Target, CENP-V/GFA domain-containing protein (bacterial): MKFTGQCVCGGVTWTVDGEAVSQFYCHCRSCQKATSAPAVAIAIFPASDVAFSGQPASLSITGEEGAAARLYCAGCGTRVANKPGAEGFTELLAMFPPLCDSTDWFQPSMHLFYEESGIEVSDKLPKYLDMPEAFGGSGKTL
Starting binder, a 65-residue minibinder: QSPVAFKVYMYMMSGPEHRLKMIENIVESVENLEEYKEFYRLFGENLPKALEKFLKAYEERLRRQ

This is the structural model for those sequences.
């Protein structure tokens, strides 16, 4: 599938040409703080399927070695992607589906870190306390 | 992408408050020395020093299998 997206001001744009590796909602406190939203829609893509224009800036929130890099537009502050901060971890990228010009492709399969959620969601998706085992979580659901 | 590599990617993308517990879960899921070596290689310089002693003891247990 192929679609485009942009930050609020249009200074950073992207094209995606490929399939998501995973799609979910994250309710963790870190995501809530980073976006000022109760939960964040996330889709993981191969980085090779995503092309940015406008040169997003990079920020490490914690300053810790290997901390995730937060990609954002320096002009408007939109958080446009996350990637691993460690060298050699360049194969996957976390994208935020609502920033894309089309969102009908977004088919989340689960909720992560639901025990940290400040909202109740009544959909039928599994609600992991943290994450599935395949993601490095406990695999426990509500 | 191997199952261990994906877990390490998710660790690297996760908030700092979850990382210690994620390492514990990932280590518990490692079944053999090959998976452990891949896990350790992927972390490399990003491994919290507080965990090195624990991980080396775990590696010794796997070597004896």
């Amino acid at each position: 599938m192929k679609f485009t997206g942009q930050c609020v001001c249009g200074g950073v744009t992207w094209t995606v040409d490929g399939e998501a590796v995973s799609q979910f909602y994250c309710h963790c406190r870190s995501c809530q703080k980073a976006t000022s939203a109760p939960a964040v829609a996330i889709a993981i893509f191969p980085a090779s399927d995503v092309a940015f224009s406008g040169q997003p800036a990079s920020l490490s929130i914690t300053g810790e070695e290997g901390a995730a890099a937060r990609l954002y537009c320096a002009g408007c502050g939109t958080r446009v992607a996350n990637k691993p901060g460690a060298e050699g971890f360049t194969e996957l990228l976390a994208m935020f589906p609502p920033l894309c010009d089309s969102t009908d492709w977004f088919q989340p399969s689960m909720h992560l870190f639901y025990e940290e959620s400040g909202i109740e969601v009544s959909d039928k998706l599994p609600k992991y306390l943290d994450m599935p085992e395949a993601f490095g979580g406990s695999g426990k659901t509500l | 992408q191997s199952p261990v590599a994906f877990k390490v990617y998710m660790y690297m993308m996760s908030g700092p408050e979850h990382r210690l517990k994620m390492i514990e879960n990932i280590v518990e899921s490692v079944e053999n020395l090959e998976e452990y070596k891949e896990f350790y290689r992927l972390f490399g310089e990003n491994l919290p020093k507080a965990l090195e002693k624990f991980l080396k003891a775990y590696e010794e247990r796997l070597r004896r299998q």

The target is a bacterial CENP-V/GFA domain-containing protein, of a family whose members typically bind zinc. All structures and all effects on binding described here were computed, the latter from a structure prediction model's own assessment of the interface; nothing was measured.

The modelled site on the target combined a greasy centre with a more polar rim. Strand residues Val21, Phe24, Ile44, Leu92 and Leu93 offered nonpolar surface, and Phe135 added an aromatic ring from a nearby helix. Around them lay flexible-looking loops rich in glycine and alanine, notably Gly66 to Ala68 and Pro84 to Phe89, together with acidic residues such as Glu65, Glu91 and Glu116.

The starting binder laid its first helix across this centre. Its Phe6, Tyr9, Met10 and Met13 packed against the nonpolar surface, while Lys7 lay along Ala134, Phe135 and Gly136. The second helix supplied His18, Met22 and Asn25, and the third reached the 86–89 loop through Leu42 and Asn46. At the N-terminus, Gln1 hydrogen-bonded to Glu91. Each variant below carried one mutation and was compared with the running best, which at first was the starting binder itself.

### Phe6Tyr

Phe6Tyr, in the first helix of the binder, was predicted to impair binding strongly, and the running best was unchanged. Phe6 had packed against the target's Leu92 and Phe135. The model could not place Tyr6 with any confidence. The two side chains differ only by a hydroxyl group, so a likely reason is that this polar group was poorly suited to such nonpolar surroundings.

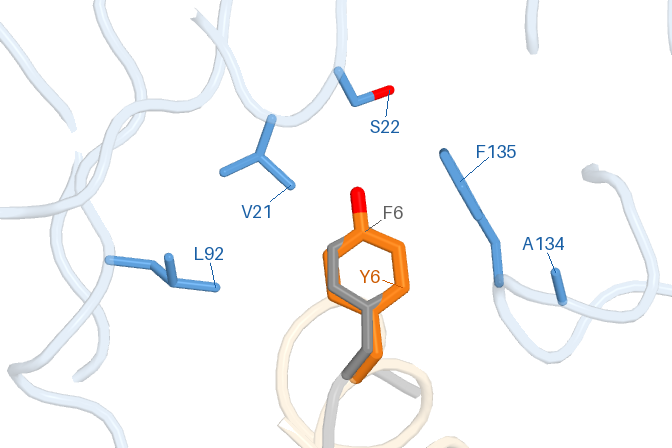
Close-up of Phe6Tyr near target residues Val21, Leu92 and Phe135, with the old side chain in gray, the new one in orange and the target's residues in blue. Throughout, dashed lines are the polar contacts of just the one model drawn; the text follows the consensus of the predictions, so the two can differ.

### Lys7Tyr

The variant Lys7Tyr ranked worse than the running best, by a clear margin, and was not kept. Lys7, next along the first helix, had rested against the target's Ala134, Phe135 and Gly136. The tyrosine had no reliable position in the model. Tyrosine brings a rigid ring and no positive charge, and it may therefore have been a poor substitute for a long, flexible lysine.

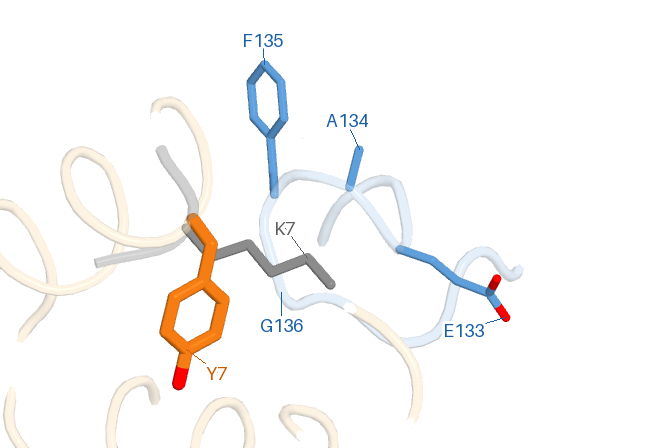
Close-up of Lys7Tyr with target residues Glu133, Ala134, Phe135 and Gly136.

### Lys7Asn

Lys7Asn, at the same position, had a strongly negative predicted effect, and lysine stayed. The contacts at stake were again those with the target's Ala134, Phe135 and Gly136, and the asparagine was not confidently placed either. Asparagine is much shorter than lysine and uncharged. Taken with the tyrosine result, this suggests that lysine's combination of reach, flexibility and charge was useful here.

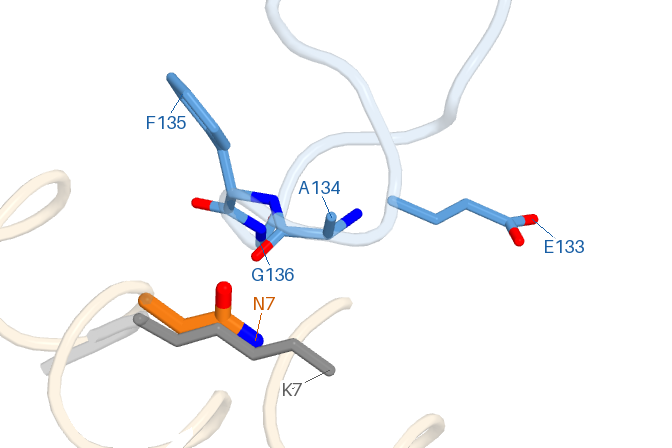
Close-up of Lys7Asn with target residues Glu133, Ala134, Phe135 and Gly136.

### His18Trp

His18Trp, in the second helix, was predicted to be harmless: it ranked about level with the running best and was not carried forward. His18 had packed on the target's Cys28 and Phe113 and hydrogen-bonded to Glu116. Trp18 kept the hydrogen bond and the packing on Phe113, and exchanged Cys28 for Asp130. Elsewhere some contacts of Tyr9, Met13 and Pro16 were lost while others appeared. Keeping the hydrogen bond to Glu116 may explain why so large a change cost so little.

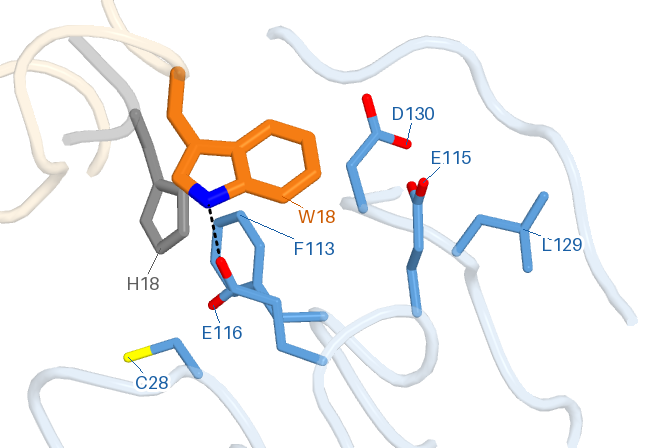
Close-up of His18Trp with target residues Cys28, Phe113, Glu116 and Asp130.

### Met10Gln

Met10Gln, in the first helix, was predicted to be very harmful, and methionine was retained. Met10 had packed against the target's Phe135, whereas Gln10 took up no dependable position. The two side chains are similar in length but not in polarity, so the probable cause was the placing of a polar amide beside an aromatic ring.

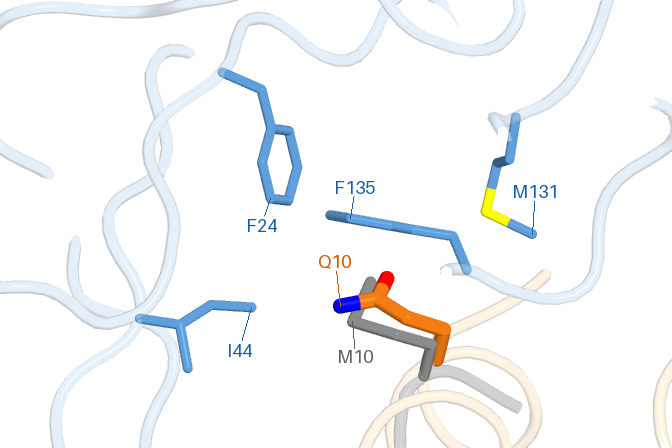
Close-up of Met10Gln with target residues Phe24, Ile44, Met131 and Phe135.

### Met22Ala

With Met22Ala, in the second helix, binding was predicted to be clearly worse, and the running best stood. Met22 had packed on the target's Met131. The alanine had no confident placement against the target. Alanine is nonpolar too, which points to lost size as the likely problem.

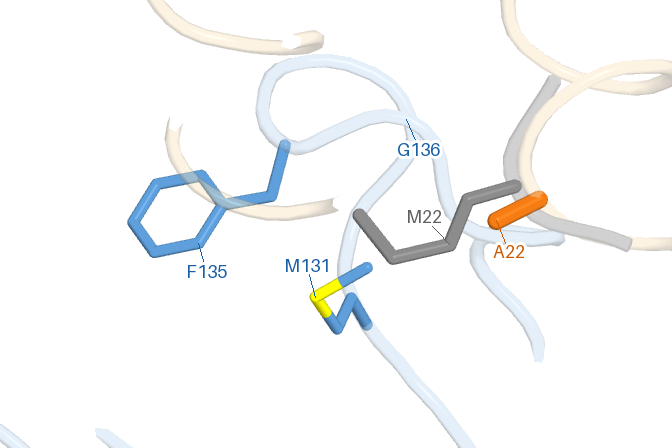
Close-up of Met22Ala with target residues Met131, Phe135 and Gly136.

### Met22Ser

Met22Ser was likewise predicted to impair binding clearly, and Met22 remained. The contact with the target's Met131 was again no longer seen, and Ser22 was not reliably positioned. Serine is as small as alanine and also polar. Since both replacements ranked worse, a side chain long enough to reach Met131 seems to have been needed.

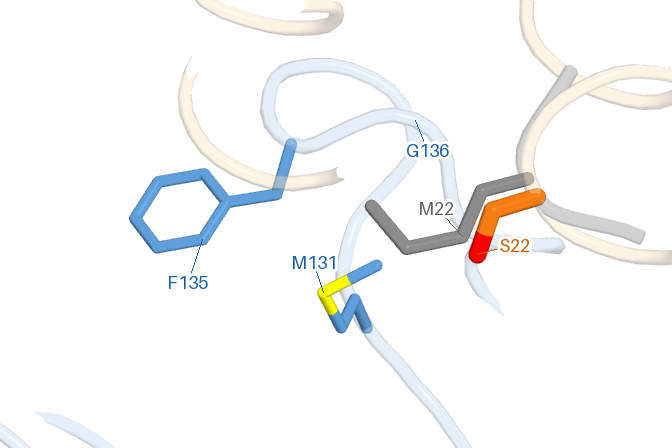
Close-up of Met22Ser with target residues Met131, Phe135 and Gly136.

### Asn25His

The predicted effect of Asn25His, further along the second helix, was neutral, and the mutation was not carried forward. The side chain of Asn25 had hydrogen-bonded to the target's backbone at Gly136 and packed on Gly137. His25 gave up that hydrogen bond but packed on both Gly137 and Ser138. The larger ring may have made up for the lost hydrogen bond, although small shifts in the contacts of Tyr9, Met12 and Met13 make the balance hard to assign.

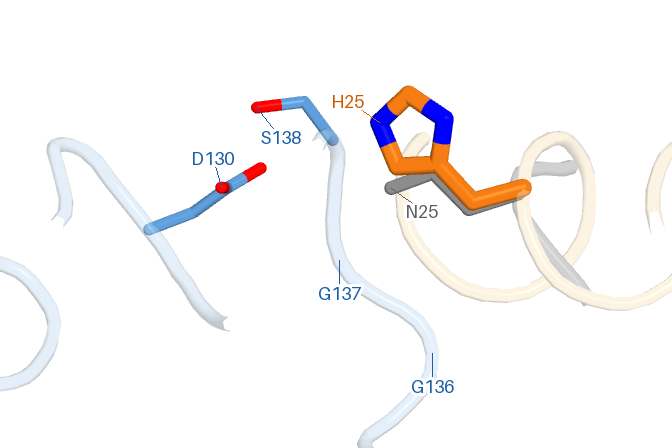
Close-up of Asn25His with target residues Asp130, Gly136, Gly137 and Ser138.

### Met10Phe

Met10Phe was predicted to improve binding clearly, and it was carried forward into a new running best. Where Met10 had packed on the target's Phe135 alone, Phe10 packed on Phe24, Leu112, Met131 and Phe135. Phe6 also gained contacts with Val21 and Ser22, while Lys7, Tyr9 and Pro16 each lost one. A broad, nonpolar ring probably filled this greasy part of the site better than the slimmer methionine, in keeping with the poor showing of glutamine.

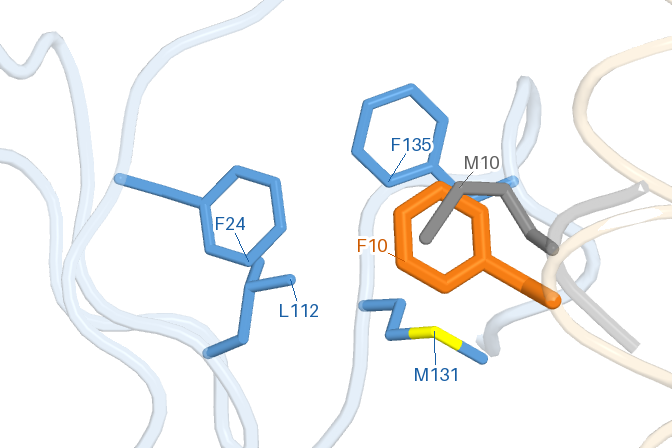
Close-up of Met10Phe with target residues Phe24, Leu112, Met131 and Phe135.

### Asn46Tyr

Asn46Tyr, in the third helix and added to Met10Phe, ranked far better than the running best and replaced it. Asn46 had by then packed only on the target's Gly66. Tyr46 packed instead on Ala86, Gly88 and Phe89, in the neighbouring loop. The likely reason is the large aromatic surface that tyrosine brought to Phe89 and the small residues near it, where asparagine had little to offer. All later variants carried both Phe10 and Tyr46.

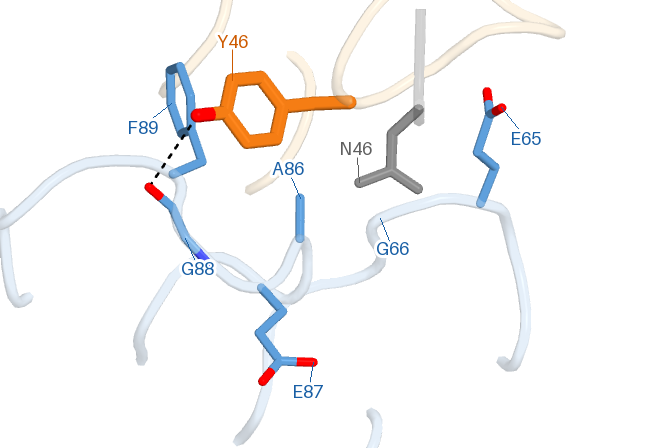
Close-up of Asn46Tyr with target residues Gly66, Ala86, Gly88 and Phe89.

### Tyr9Phe

Tyr9Phe, in the first helix, was predicted to bind much worse, and Tyr9 was kept. Tyr9 had packed on the target's Ile44, Pro84 and Leu92. Phe9 held these contacts and added Phe89, Leu93 and Ala94, so the contacts do not account for the result. The mutation removed only a hydroxyl group, which may therefore have mattered, but no hydrogen bond from it was seen in the running best.

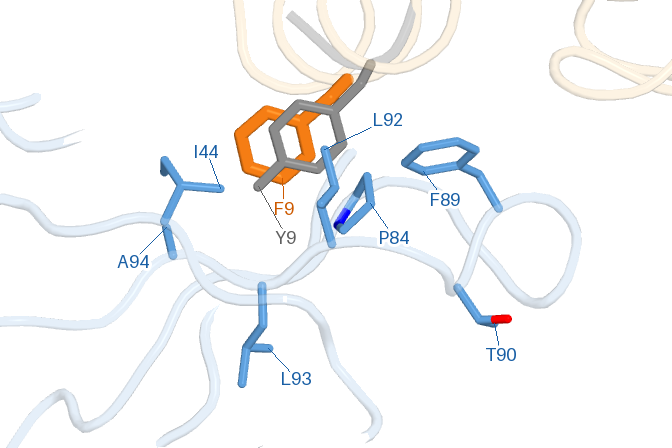
Close-up of Tyr9Phe with target residues Ile44, Pro84, Phe89, Leu92, Leu93 and Ala94.

### Ser14Ile

For Ser14Ile, in the loop between the first two helices, the predicted effect was strongly negative, and serine stayed. Ser14 had made only slight contact with the target's Phe113 and Met131. Ile14 packed on both, yet Phe6 lost its contact with Phe135 and Pro16 its contact with Glu64. One possible reading is that the bulkier side chain disturbed its neighbours, at a cost greater than its own packing was worth.

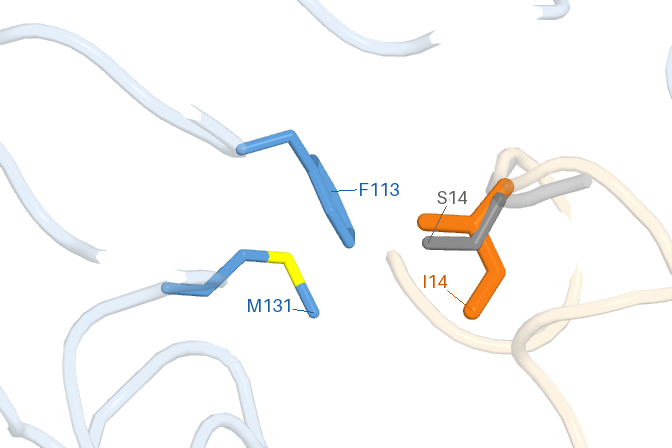
Close-up of Ser14Ile with target residues Phe113 and Met131.

### Glu17Ala

Glu17Ala, at the start of the second helix, ranked far worse than the running best and was dropped. Glu17 had sat close to the target's Glu116, a pairing of like charges that would normally be unfavorable, and Ala17 made no lasting contact with the target. Relief from that repulsion might have been expected to help. The contacts do not explain why the prediction went the other way; several first-helix contacts shifted, with some gained and some lost.

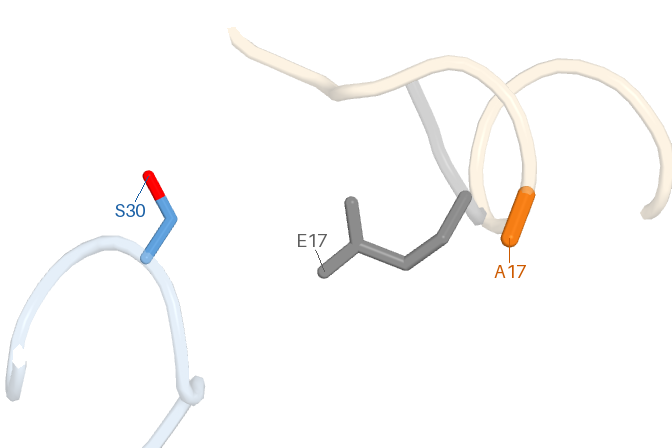
Close-up of Glu17Ala with target residue Ser30.

### Gln1Tyr

Gln1Tyr, at the binder's N-terminus, was predicted to be very harmful, and Gln1 was retained. In the running best, Gln1 hydrogen-bonded to the target's Thr90. Tyr1 lost that bond and packed on Val21 and Leu92 instead. The added nonpolar contact apparently did not repay the loss of the hydrogen bond.

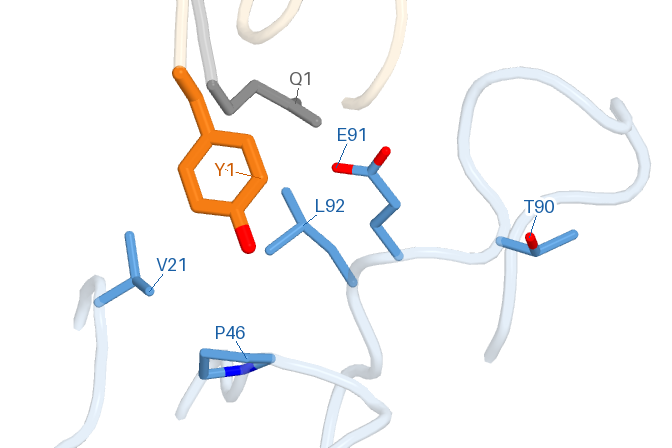
Close-up of Gln1Tyr with target residues Val21, Thr90 and Leu92.

### Leu42Lys

Leu42Lys, in the third helix, was predicted to impair binding severely, so the running best kept its leucine. Leu42 had only grazed the target's Phe89, and Lys42 could not be placed confidently. A charged side chain was probably a poor neighbour for an aromatic ring that had met a nonpolar one, though so light a contact hardly accounts for the size of the effect.

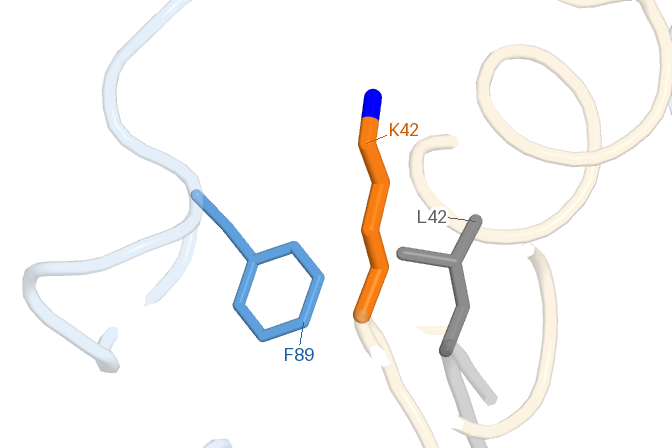
Close-up of Leu42Lys with target residue Phe89.

### Arg63Lys

Arg63Lys, in the fourth helix, ranked far worse, and arginine remained. Neither Arg63 nor Lys63 made steady contact with the target, and the positive charge was preserved. Some contacts of Phe10 and Asn25 were gained while others of Lys7, Met12 and Met13 were lost, but nothing in this pattern explains so large a predicted effect.

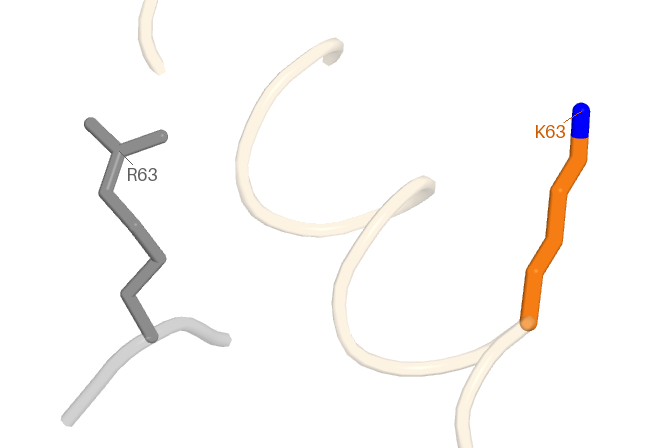
Close-up of Arg63Lys, with the old binder laid onto the new pose and no target residue near enough to be drawn.

### His18Phe

His18Phe was predicted to bind far worse than the running best, and His18 was kept. His18 had packed on the target's Phe113 and hydrogen-bonded to Glu116. Phe18 still packed on Phe113 and added Asp130 and Met131, but it could not form the hydrogen bond. Since tryptophan had kept that bond and ranked level, albeit in the earlier starting binder, its loss is the likeliest reason.

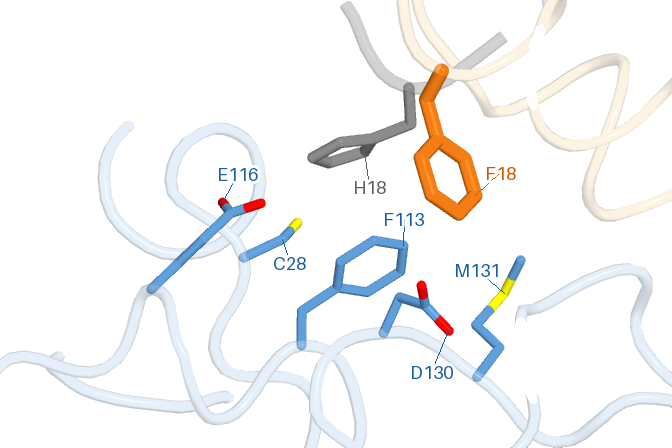
Close-up of His18Phe with target residues Phe113, Glu116, Asp130 and Met131.

### Gln1Phe

Gln1Phe had a strongly negative predicted effect, and glutamine again stayed. The hydrogen bond to the target's Thr90 disappeared, while Phe1 packed on Val21, Pro46, Glu91 and Leu92. As with tyrosine, wider packing did not make up for the loss, which suggests that a polar side chain suited this edge of the site better than an aromatic one.

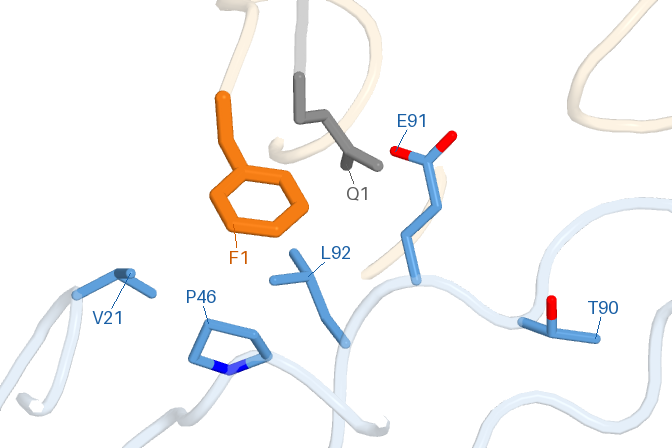
Close-up of Gln1Phe with target residues Val21, Pro46, Thr90, Glu91 and Leu92.

### The final design and what the target favored

The best design overall was the starting binder with Met10Phe and Asn46Tyr, and it was predicted to bind far better than the start.

Final binder: QSPVAFKVYFYMMSGPEHRLKMIENIVESVENLEEYKEFYRLFGEYLPKALEKFLKAYEERLRRQ

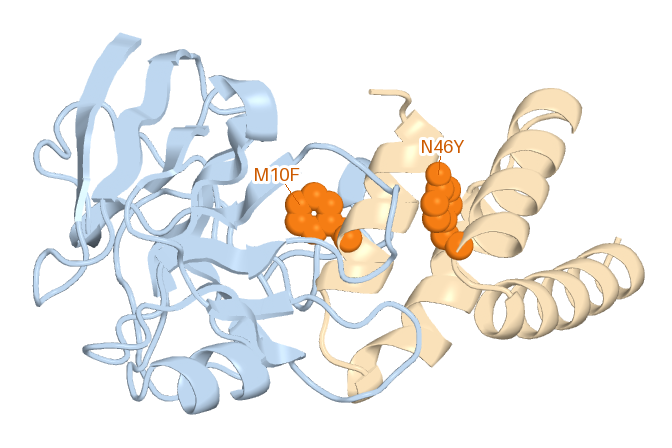
The whole final complex, with the target in pale blue, the binder in pale orange and the side chains that differ from the start, Phe10 and Tyr46, as orange spheres.

For this target, the predictions favored a first helix that fills the greasy centre with aromatic side chains. Phenylalanine was preferred at position 6, against the target's Val21, Leu92 and Phe135, and at position 10, against Phe24 and Phe135. An added hydroxyl at the former and a polar amide at the latter were both predicted to be harmful. Position 9 is a caution against simply making everything greasier, because tyrosine ranked far above phenylalanine there for reasons the contacts left open. At position 46, a large aromatic side chain suited the 86–89 loop much better than asparagine, and at position 42 leucine was preferred to lysine near Phe89.

Around this centre the needs were more specific. Position 7 favored lysine along Ala134 to Gly136, and position 22 favored methionine, long enough to reach Met131. Position 18 appeared to need a side chain that could hydrogen-bond to Glu116 as well as pack on Phe113: histidine and tryptophan served, but phenylalanine did not. Glutamine was favored at position 1, where aromatic packing did not replace its hydrogen bond. Position 25 tolerated either asparagine or histidine.

The predictions also advised against enlarging Ser14, and against replacing Glu17 or Arg63, although the contacts gave no clear reason for the last two. The broader lesson is that extra contact alone was a poor guide: several variants packed more widely on the target and still ranked far worse.